# Editing a nanobody against an IrrE N-terminal-like domain

Target, an IrrE N-terminal-like domain-containing protein from Marinobacterium lacunae: MEDLCQGAASALRFLEGYGVKPTRIIDIDIVDRVSEHYGNKALGSYDLENSRILLMSMQDMTEKLAVSTLYGQAFDRIHYRSVVAHEVAHALFHQNSPNARLTNAAQEYLAYVTQLAVLPADRRQQIVEHAGVAGWESGDSISEIYMVMAPEQFAVKSYLHFTGMNDPSAFVKVLLNIKWFYVYVP

Starting nanobody, numbered sequentially: QVQLQESGGGLVQAGGSLRLTCALSERTINLYDLGWFRQPPGKEREFVASLDASGIRTHYTDSVKGRFTISRDNAENTLYLQMNSLKTEDTAVYYCAAVRFLDPLRRIYHPYWGQGTQVTVSS

This is the structural model for those sequences.
């Protein structure tokens, strides 16, 4: 319970700075297992029909999915809170993009940026150094298959791209309005 | 469930060319986002190139831009990587990858990897 509140609060604080705010209650249901997808182990999901986050407990992630590391670091309560923040970012994305058909990459970009942003600075710096990747050159270079096949590198490239931009709030508007595919983006 | 089989790898001198081929076991290539990754000796697998399911949007890692071209042939159900002006740094096992996105709102997708084909570029 404390980890859920701390993770959610950190995501809300971060995203409020970019004009992304809750428009309704954010519900988190702790479940034994999120829907399985071939080739990935989902730690959380957004249930669109019931407007709620489905999230595994830290214990079940460790015991049932054998999660031992995240971003090359031991999976601990700090990382669990960052996973909570990631899923809250998805809920907020949906609440602030009411009529858009969203791409996986647009949703995950903001969720990963949020996840890395809420980590302690020393943890995040080590993750960035470990990944050894540069930020995206532009929003046009962001790849859906990269997101699926190398998600931790995708997260770091997205964080570096976001924090290196002159106007990240404008890019958040691009993400929320699904114009990403059809216009040049910085 | 789709299976991916790479071919076309081999030994080539620096400055040379190779074309990698990835055959999909089902005639549904246009339903997938497609990509090439590579694993250099002693390093982690890295992104090379991608082509979205529409066949329009491509992405390339910086080190291969202008030298490599990703393409597909829907009739042959085949993905290609044309590699020109090869450098010794391009030496790696090359993997094709395919992803079918079923529900972006619920983040449901099916990823697939090929077995890999060795490319060796000699000086």
């Amino acid at each position: 319970m404390e980890d859920l509140c701390q993770g959610a609060a950190s995501a809300l604080r971060f995203l409020e700075g970019y004009g992304v705010k809750p428009t309704r209650i954010i519900d988190i249901d702790i479940v034994d297992r999120v829907s399985e997808h071939y080739g990935n182990k989902a730690l959380g999901s957004y249930d669109l029909e019931n407007s709620r986050i489905l999230l595994m407990s830290m214990q079940d992630m460790t015991e049932k999915l054998a999660v031992s590391t995240l971003y090359g670091q031991a999976f601990d309560r700090i990382h669990y809170r960052s996973v909570v923040a990631h899923e809250v970012a998805h809920a907020l994305f949906h609440q602030n993009s009411p009529n858009a058909r969203l791409t996986n990459a647009a949703q995950e970009y903001l969720a990963y940026v949020t996840q890395l942003a809420v980590l302690p600075a020393d943890r995040r710096q080590q993750i960035v150094e470990h990944a050894g990747v540069a930020g995206w050159e532009s929003g046009d270079s962001i790849s859906e298959i990269y997101m699926v096949m190398a998600p931790e590198q995708f997260a770091v490239k997205s964080y570096l791209h976001f924090t290196g931009m002159n106007d990240p709030s404008a890019f958040v508007k691009v993400l929320l309005n699904i114009k990403w595919f059809y216009v040049y983006v910085p | 469930q789709v299976q991916l089989q790479e071919s076309g790898g081999g030994l080539v001198q620096a400055g040379g060319s190779l074309r990698l081929t990835c055959a999909l076991s089902e005639r549904t290539i246009n339903l997938y986002d497609l990509g090439w990754f590579r694993q250099p000796p002693g390093k982690e697998r890295e992104f090379v190139a991608s082509l979205d399911a529409s066949g329009i949007r491509t992405h390339y890692t910086d080190s291969v831009k202008g030298r490599f071209t990703i393409s597909r042939d829907n009739a042959e159900n085949t993905l290609y990587l044309q590699m020109n002006s090869l450098k010794t740094e391009d030496t790696a096992v090359y993997y094709c990858a395919a992803v079918r996105f079923l529900d972006p709102l619920r983040r449901i997708y099916h990823p697939y990897w090929g077995q890999g084909t060795q490319v060796t570029v000699s000086s």

All structures and outcomes here were computed, and none was confirmed by experiment.

## A97->E/I108->D

Computed binding went down sharply with this candidate, and the starting design remained the template. In CDR3, A97 had rested against target M149, while I108 only grazed target H37. No reliable complex emerged, but a carboxylate plausibly fitted poorly beside the nonpolar methionine.

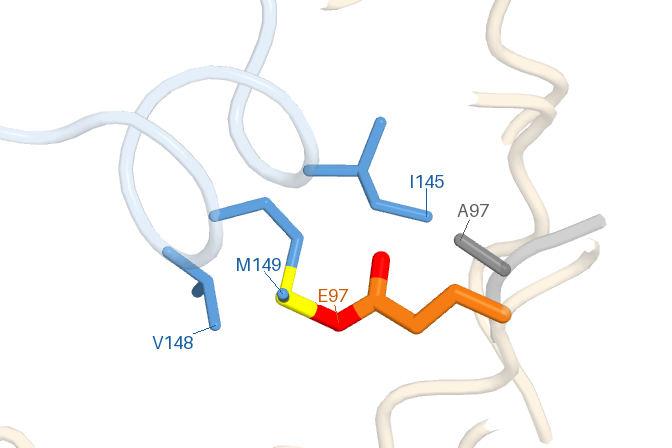
A97->E near target I145, V148 and M149, with the old side chain gray, the new one orange and target residues blue. Dashes in these pictures mark polar contacts in a single prediction; some don't hold up in repeat predictions, and the text doesn't count them.

## R107->K/I108->E/P111->A

This CDR3 candidate was predicted to bind better and became the template. Binder E108 now lay against target Y38, and A111 kept proline's contact with target M149 but not V148. K107 gave up arginine's salt bridges to target E87 and E108 and leaned on target N104. These contacts do not readily explain the gain.

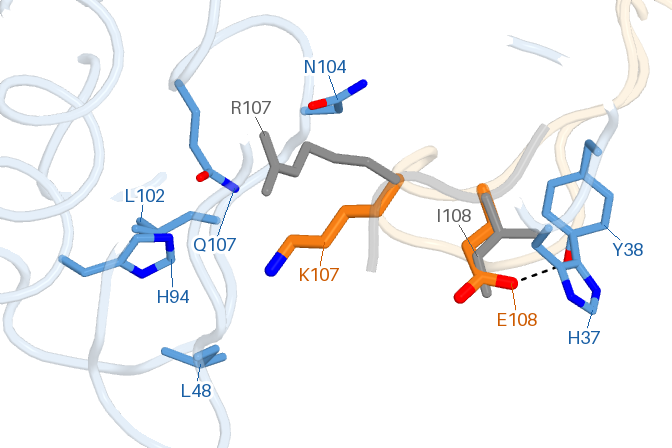
R107->K/I108->E near target H37, Y38 and N104, with the old binder laid onto the new pose.

## R57->G/L102->F/A111->G

Predicted affinity decreased, so the template stayed. In CDR2, G57 lost arginine's hydrogen bond to the target's D140 backbone. Binder F102 found no lasting partner, and G111 only brushed target V148 and M149. The pose shifted, perhaps partly because the glycines offered less packing and more flexibility.

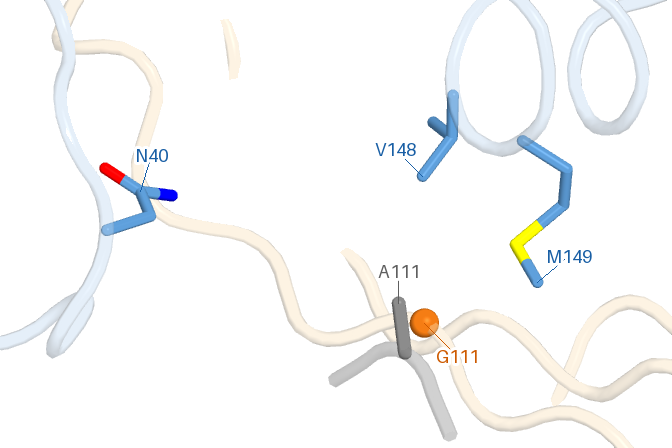
A111->G near target N40, V148 and M149.

## N30->D/L102->Y/K107->R/H110->K

Computed binding was essentially unchanged, and the template was kept. CDR1 position 30 stayed clear of the target. Binder Y102 leaned more fully on target Y38, K110 took over histidine's contact with that ring, and R107 added a hydrogen bond to the target's Y46 backbone. The extra contacts brought no net benefit.

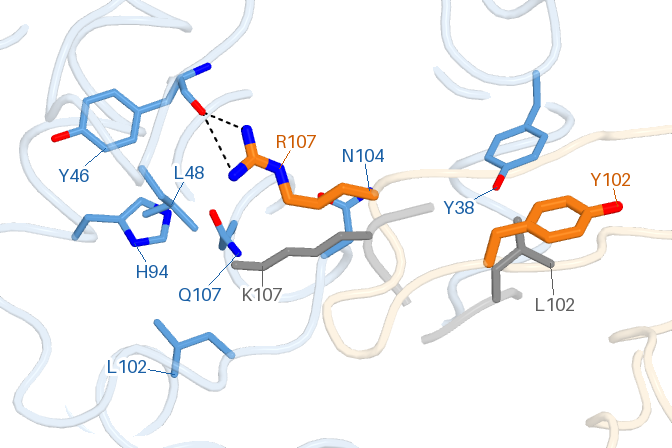
K107->R/L102->Y near target Y38, Y46 and N104.

## L105->N/H110->D

The calculation favored this pair, which was carried forward. L105 had lain along target R101, L102 and T103, whereas N105 made only glancing contact. D110 replaced histidine's packing on target Y38 with a hydrogen bond to its backbone. A short acceptor may suit that loop, although neither edit was tested alone.

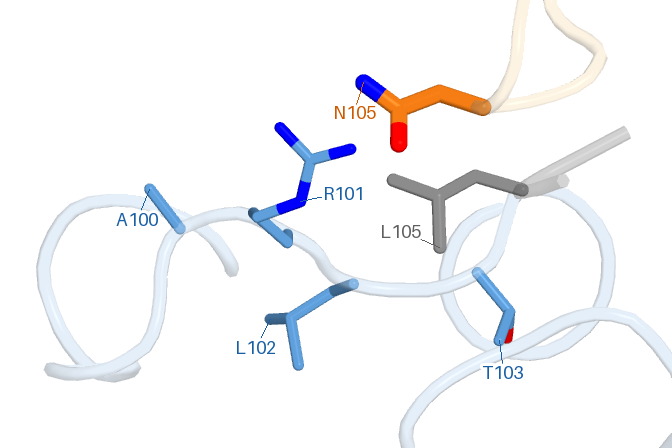
L105->N near target R101, L102 and T103.

## L31->K/S50->G/I56->V/R106->S

Predicted affinity increased, making this candidate the template. Binder positions 31 and 56 had no lasting target contact before or after. In CDR2, G50 lost serine's hydrogen bond to target S143. S106 kept a backbone hydrogen bond to target N104 but lost arginine's salt bridge to target E144.

Meanwhile, binder F101 gained packing on target N104 and M147, and binder D33 on target E144. Smaller side chains may have let the loops settle closer.

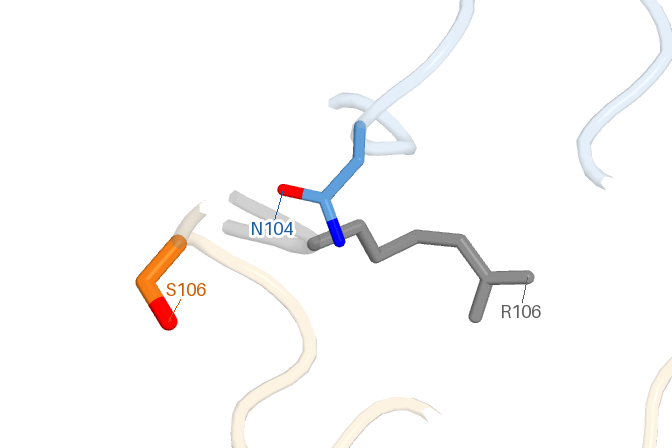
R106->S near target N104, with the old binder laid onto the new pose.

## D52->K/F101->Y/D110->F

The candidate was predicted to bind much worse and was dropped. In CDR2, K52 traded a hydrogen bond to target Y182 for a salt bridge to target E144. F101 had nestled among target N104, E144, M147 and V148, but Y101 retained only V148, suggesting little room for a hydroxyl. F110 could not reproduce aspartate's bond to the target's Y38 backbone.

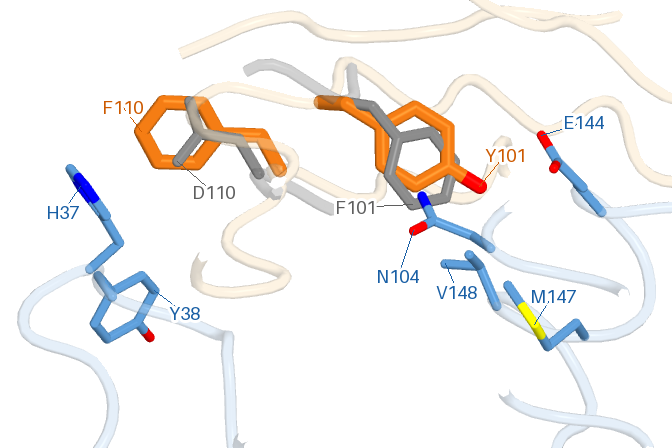
F101->Y/D110->F near target Y38, N104, E144, M147 and V148.

## F101->L/S106->N/K107->D/Y109->F

These edits were strongly disfavored by the calculation, and the template stood. In the template, K107 had come to form salt bridges with target E87 and E108; D107 instead faced target E108 with a probably repulsive like charge. Binder F109 lost tyrosine's hydrogen bonds to target N40 and moved onto F101's former patch, where L101 kept only target N104. N106 hydrogen-bonded to target S45 in place of N104.

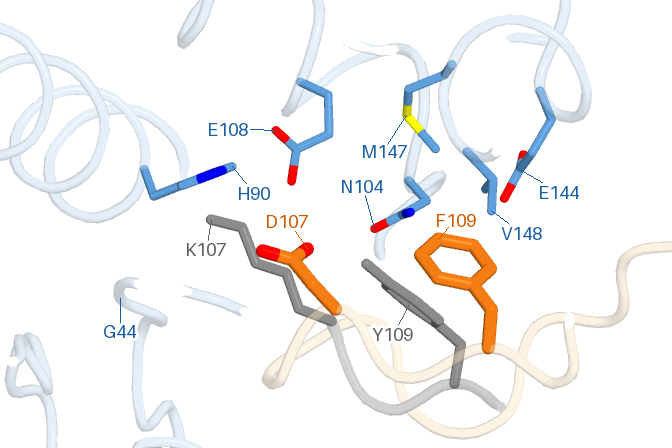
Y109->F/K107->D near target N104, E108, E144, M147 and V148.

## K107->R/D110->K

Computed binding fell steeply, so neither edit was kept. R107 preserved the salt bridges and reached target H90, but lost lysine's contacts with target N40, G44 and S45. K110 lost the bond to the target's Y38 backbone, as did neighboring binder A111. R107 and K110 had appeared together in an earlier neutral candidate, so the cost probably lay in disturbing bonds formed since then.

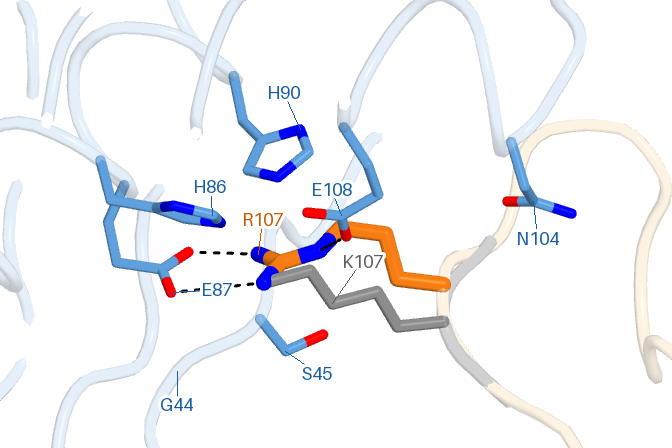
K107->R near target G44, S45, E87, H90 and E108.

## A98->Q/E108->I

Predicted affinity decreased greatly, leaving the template in place. Binder position 98 only skimmed target I145 either way. Binder E108 had hydrogen-bonded to target H37, which isoleucine's side chain cannot do, and I108 rested on target S35 instead. Binder S106 and Y109 also lost backbone bonds, suggesting a wider disturbance of CDR3.

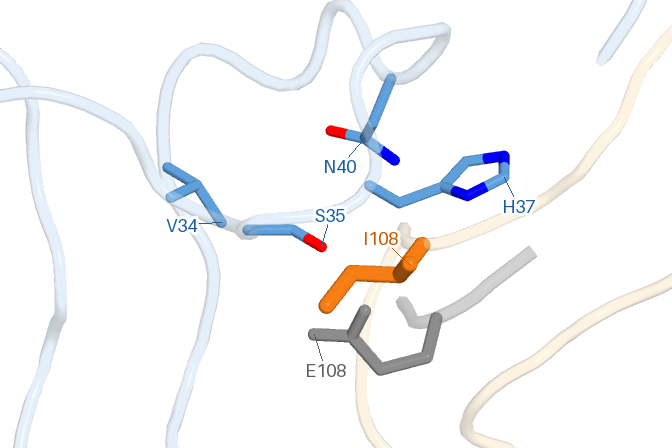
E108->I near target S35, H37 and N40.

## G50->M/H59->L/A97->Y/P104->L

The calculation heavily disfavored this candidate, and it was set aside. Binder M50 and Y97 gained packing on target I145, but L59 in CDR2 loosened histidine's contact with target S141 and S143. Binder L104 lost the backbone bond to target N104, and F101 lost packing. The added bulk may have propped the surfaces apart.

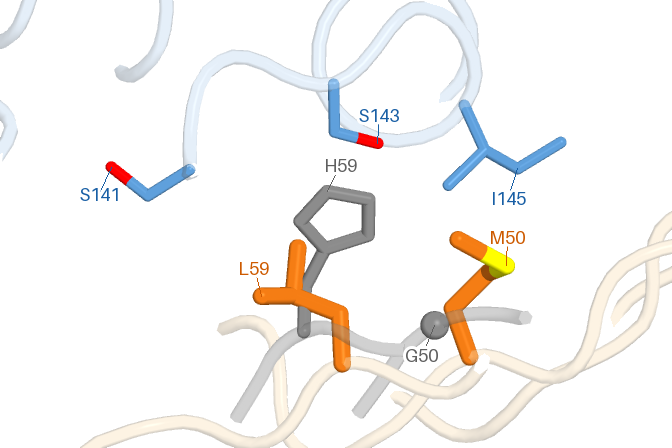
H59->L/G50->M near target S141, S143 and I145.

## D33->S/R57->E/N105->D/Y112->T

This candidate was predicted to bind worse and was not adopted. It formed new hydrogen bonds: binder S33 to target E144, E57 to target S141, and D105 to the target's L102 backbone. However, E57 lost arginine's contact with target Y184, and T112 largely gave up tyrosine's packing on target Y38. The losses apparently outweighed the new bonds.

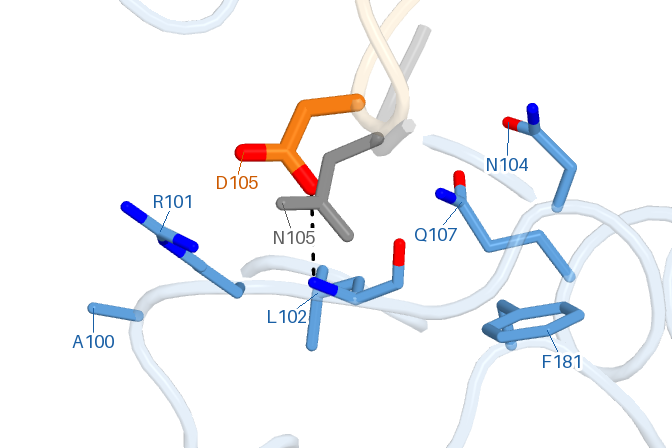
N105->D near target R101, L102 and N104.

## G35->L/D52->T/D103->L/S106->Q

Computed binding went far down, and the template was retained. Binder G35 and D103 had lightly touched target I145 and N104, respectively, while D52 and S106 had hydrogen-bonded to target Y182 and N104. Leucine at 35 may have crowded the interface, but without a dependable pose the cause remained unclear.

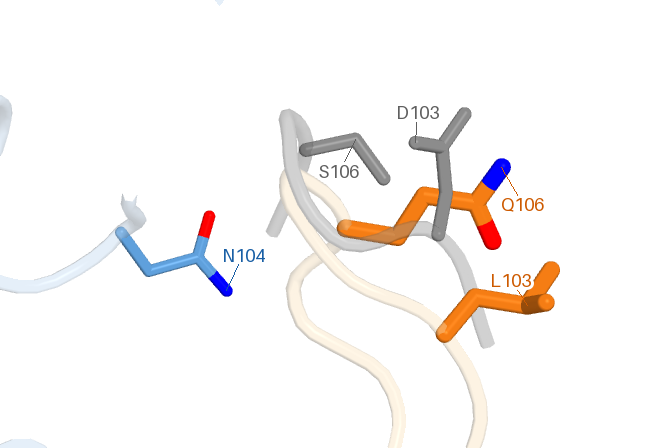
S106->Q/D103->L near target N104.

## R57->V/N105->T

Predicted affinity held about level, and the template stayed. V57 surrendered arginine's contacts with target Y182 and Y184, suggesting that they were dispensable. T105, like asparagine, only skirted the target around R101 and L102.

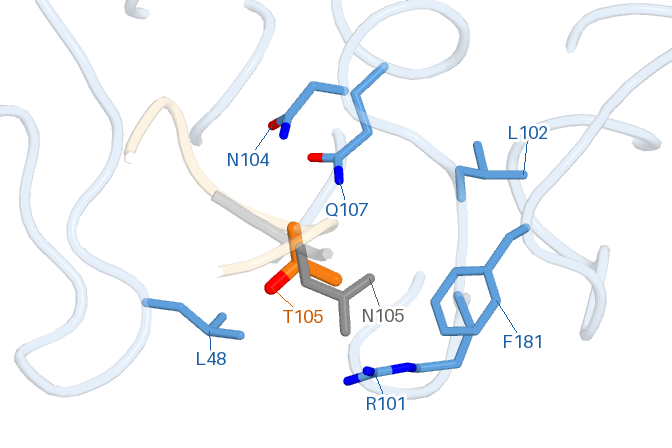
N105->T near target R101, L102, N104 and Q107.

## V99->P/F101->N

The pair was predicted to bind far worse and was discarded. V99 had sat against target I145, V148 and M149, beside F101's patch. No trustworthy pose resulted; proline may have distorted CDR3, while asparagine removed a large nonpolar surface.

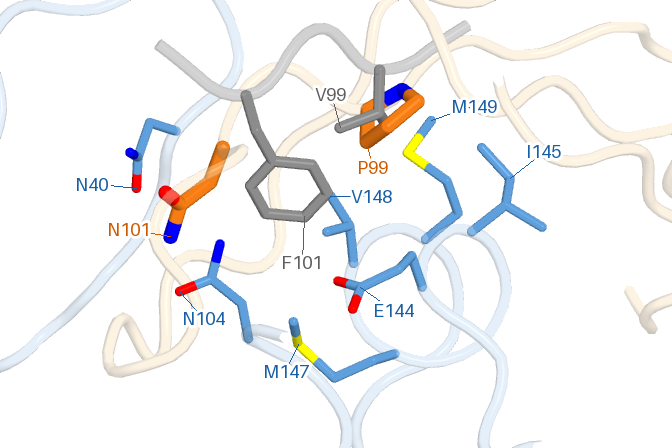
F101->N/V99->P near target I145, M147, V148 and M149, with the variant laid onto the template's pose.

## What the predictions favor

The best design carried L31->K/S50->G/I56->V/L105->N/R106->S/R107->K/I108->E/H110->D/P111->A and was predicted to bind far better than the start.

Final sequence: QVQLQESGGGLVQAGGSLRLTCALSERTINKYDLGWFRQPPGKEREFVAGLDASGVRTHYTDSVKGRFTISRDNAENTLYLQMNSLKTEDTAVYYCAAVRFLDPNSKEYDAYWGQGTQVTVSS

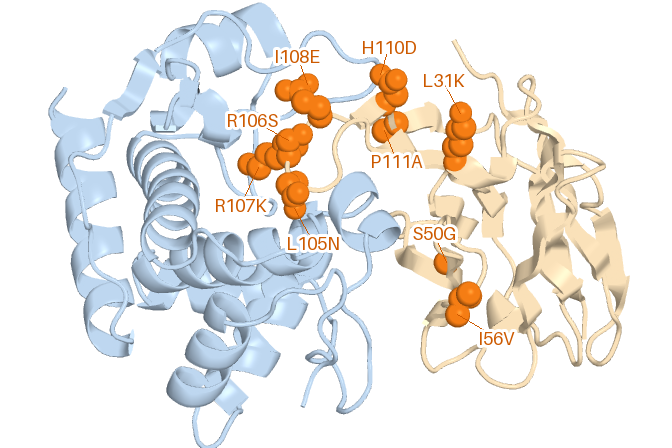
The final complex, with the target pale blue, the binder pale orange and side chains that differ from the start as orange spheres.

Because edits came in groups, each position's role is an inference. The predictions favor nonpolar cover over target I145 to M149, supplied by binder A97, V99, F101 and A111, with framework F37, F47 and W113 alongside. They also favor a polar CDR3 stretch: a positive side chain at 107 for target E87 and E108 (lysine in the best design), binder E108 for target H37, Y109 for target N40, and D110 for the target's Y38 backbone.

Binder positions 57 and 105 appeared more tolerant. The calculations argue against bulk at binder positions 35, 50 and 97, acid at 97 or 107, and replacing F101 or D110. New salt bridges or hydrogen bonds did not rescue predicted binding when those core contacts were lost.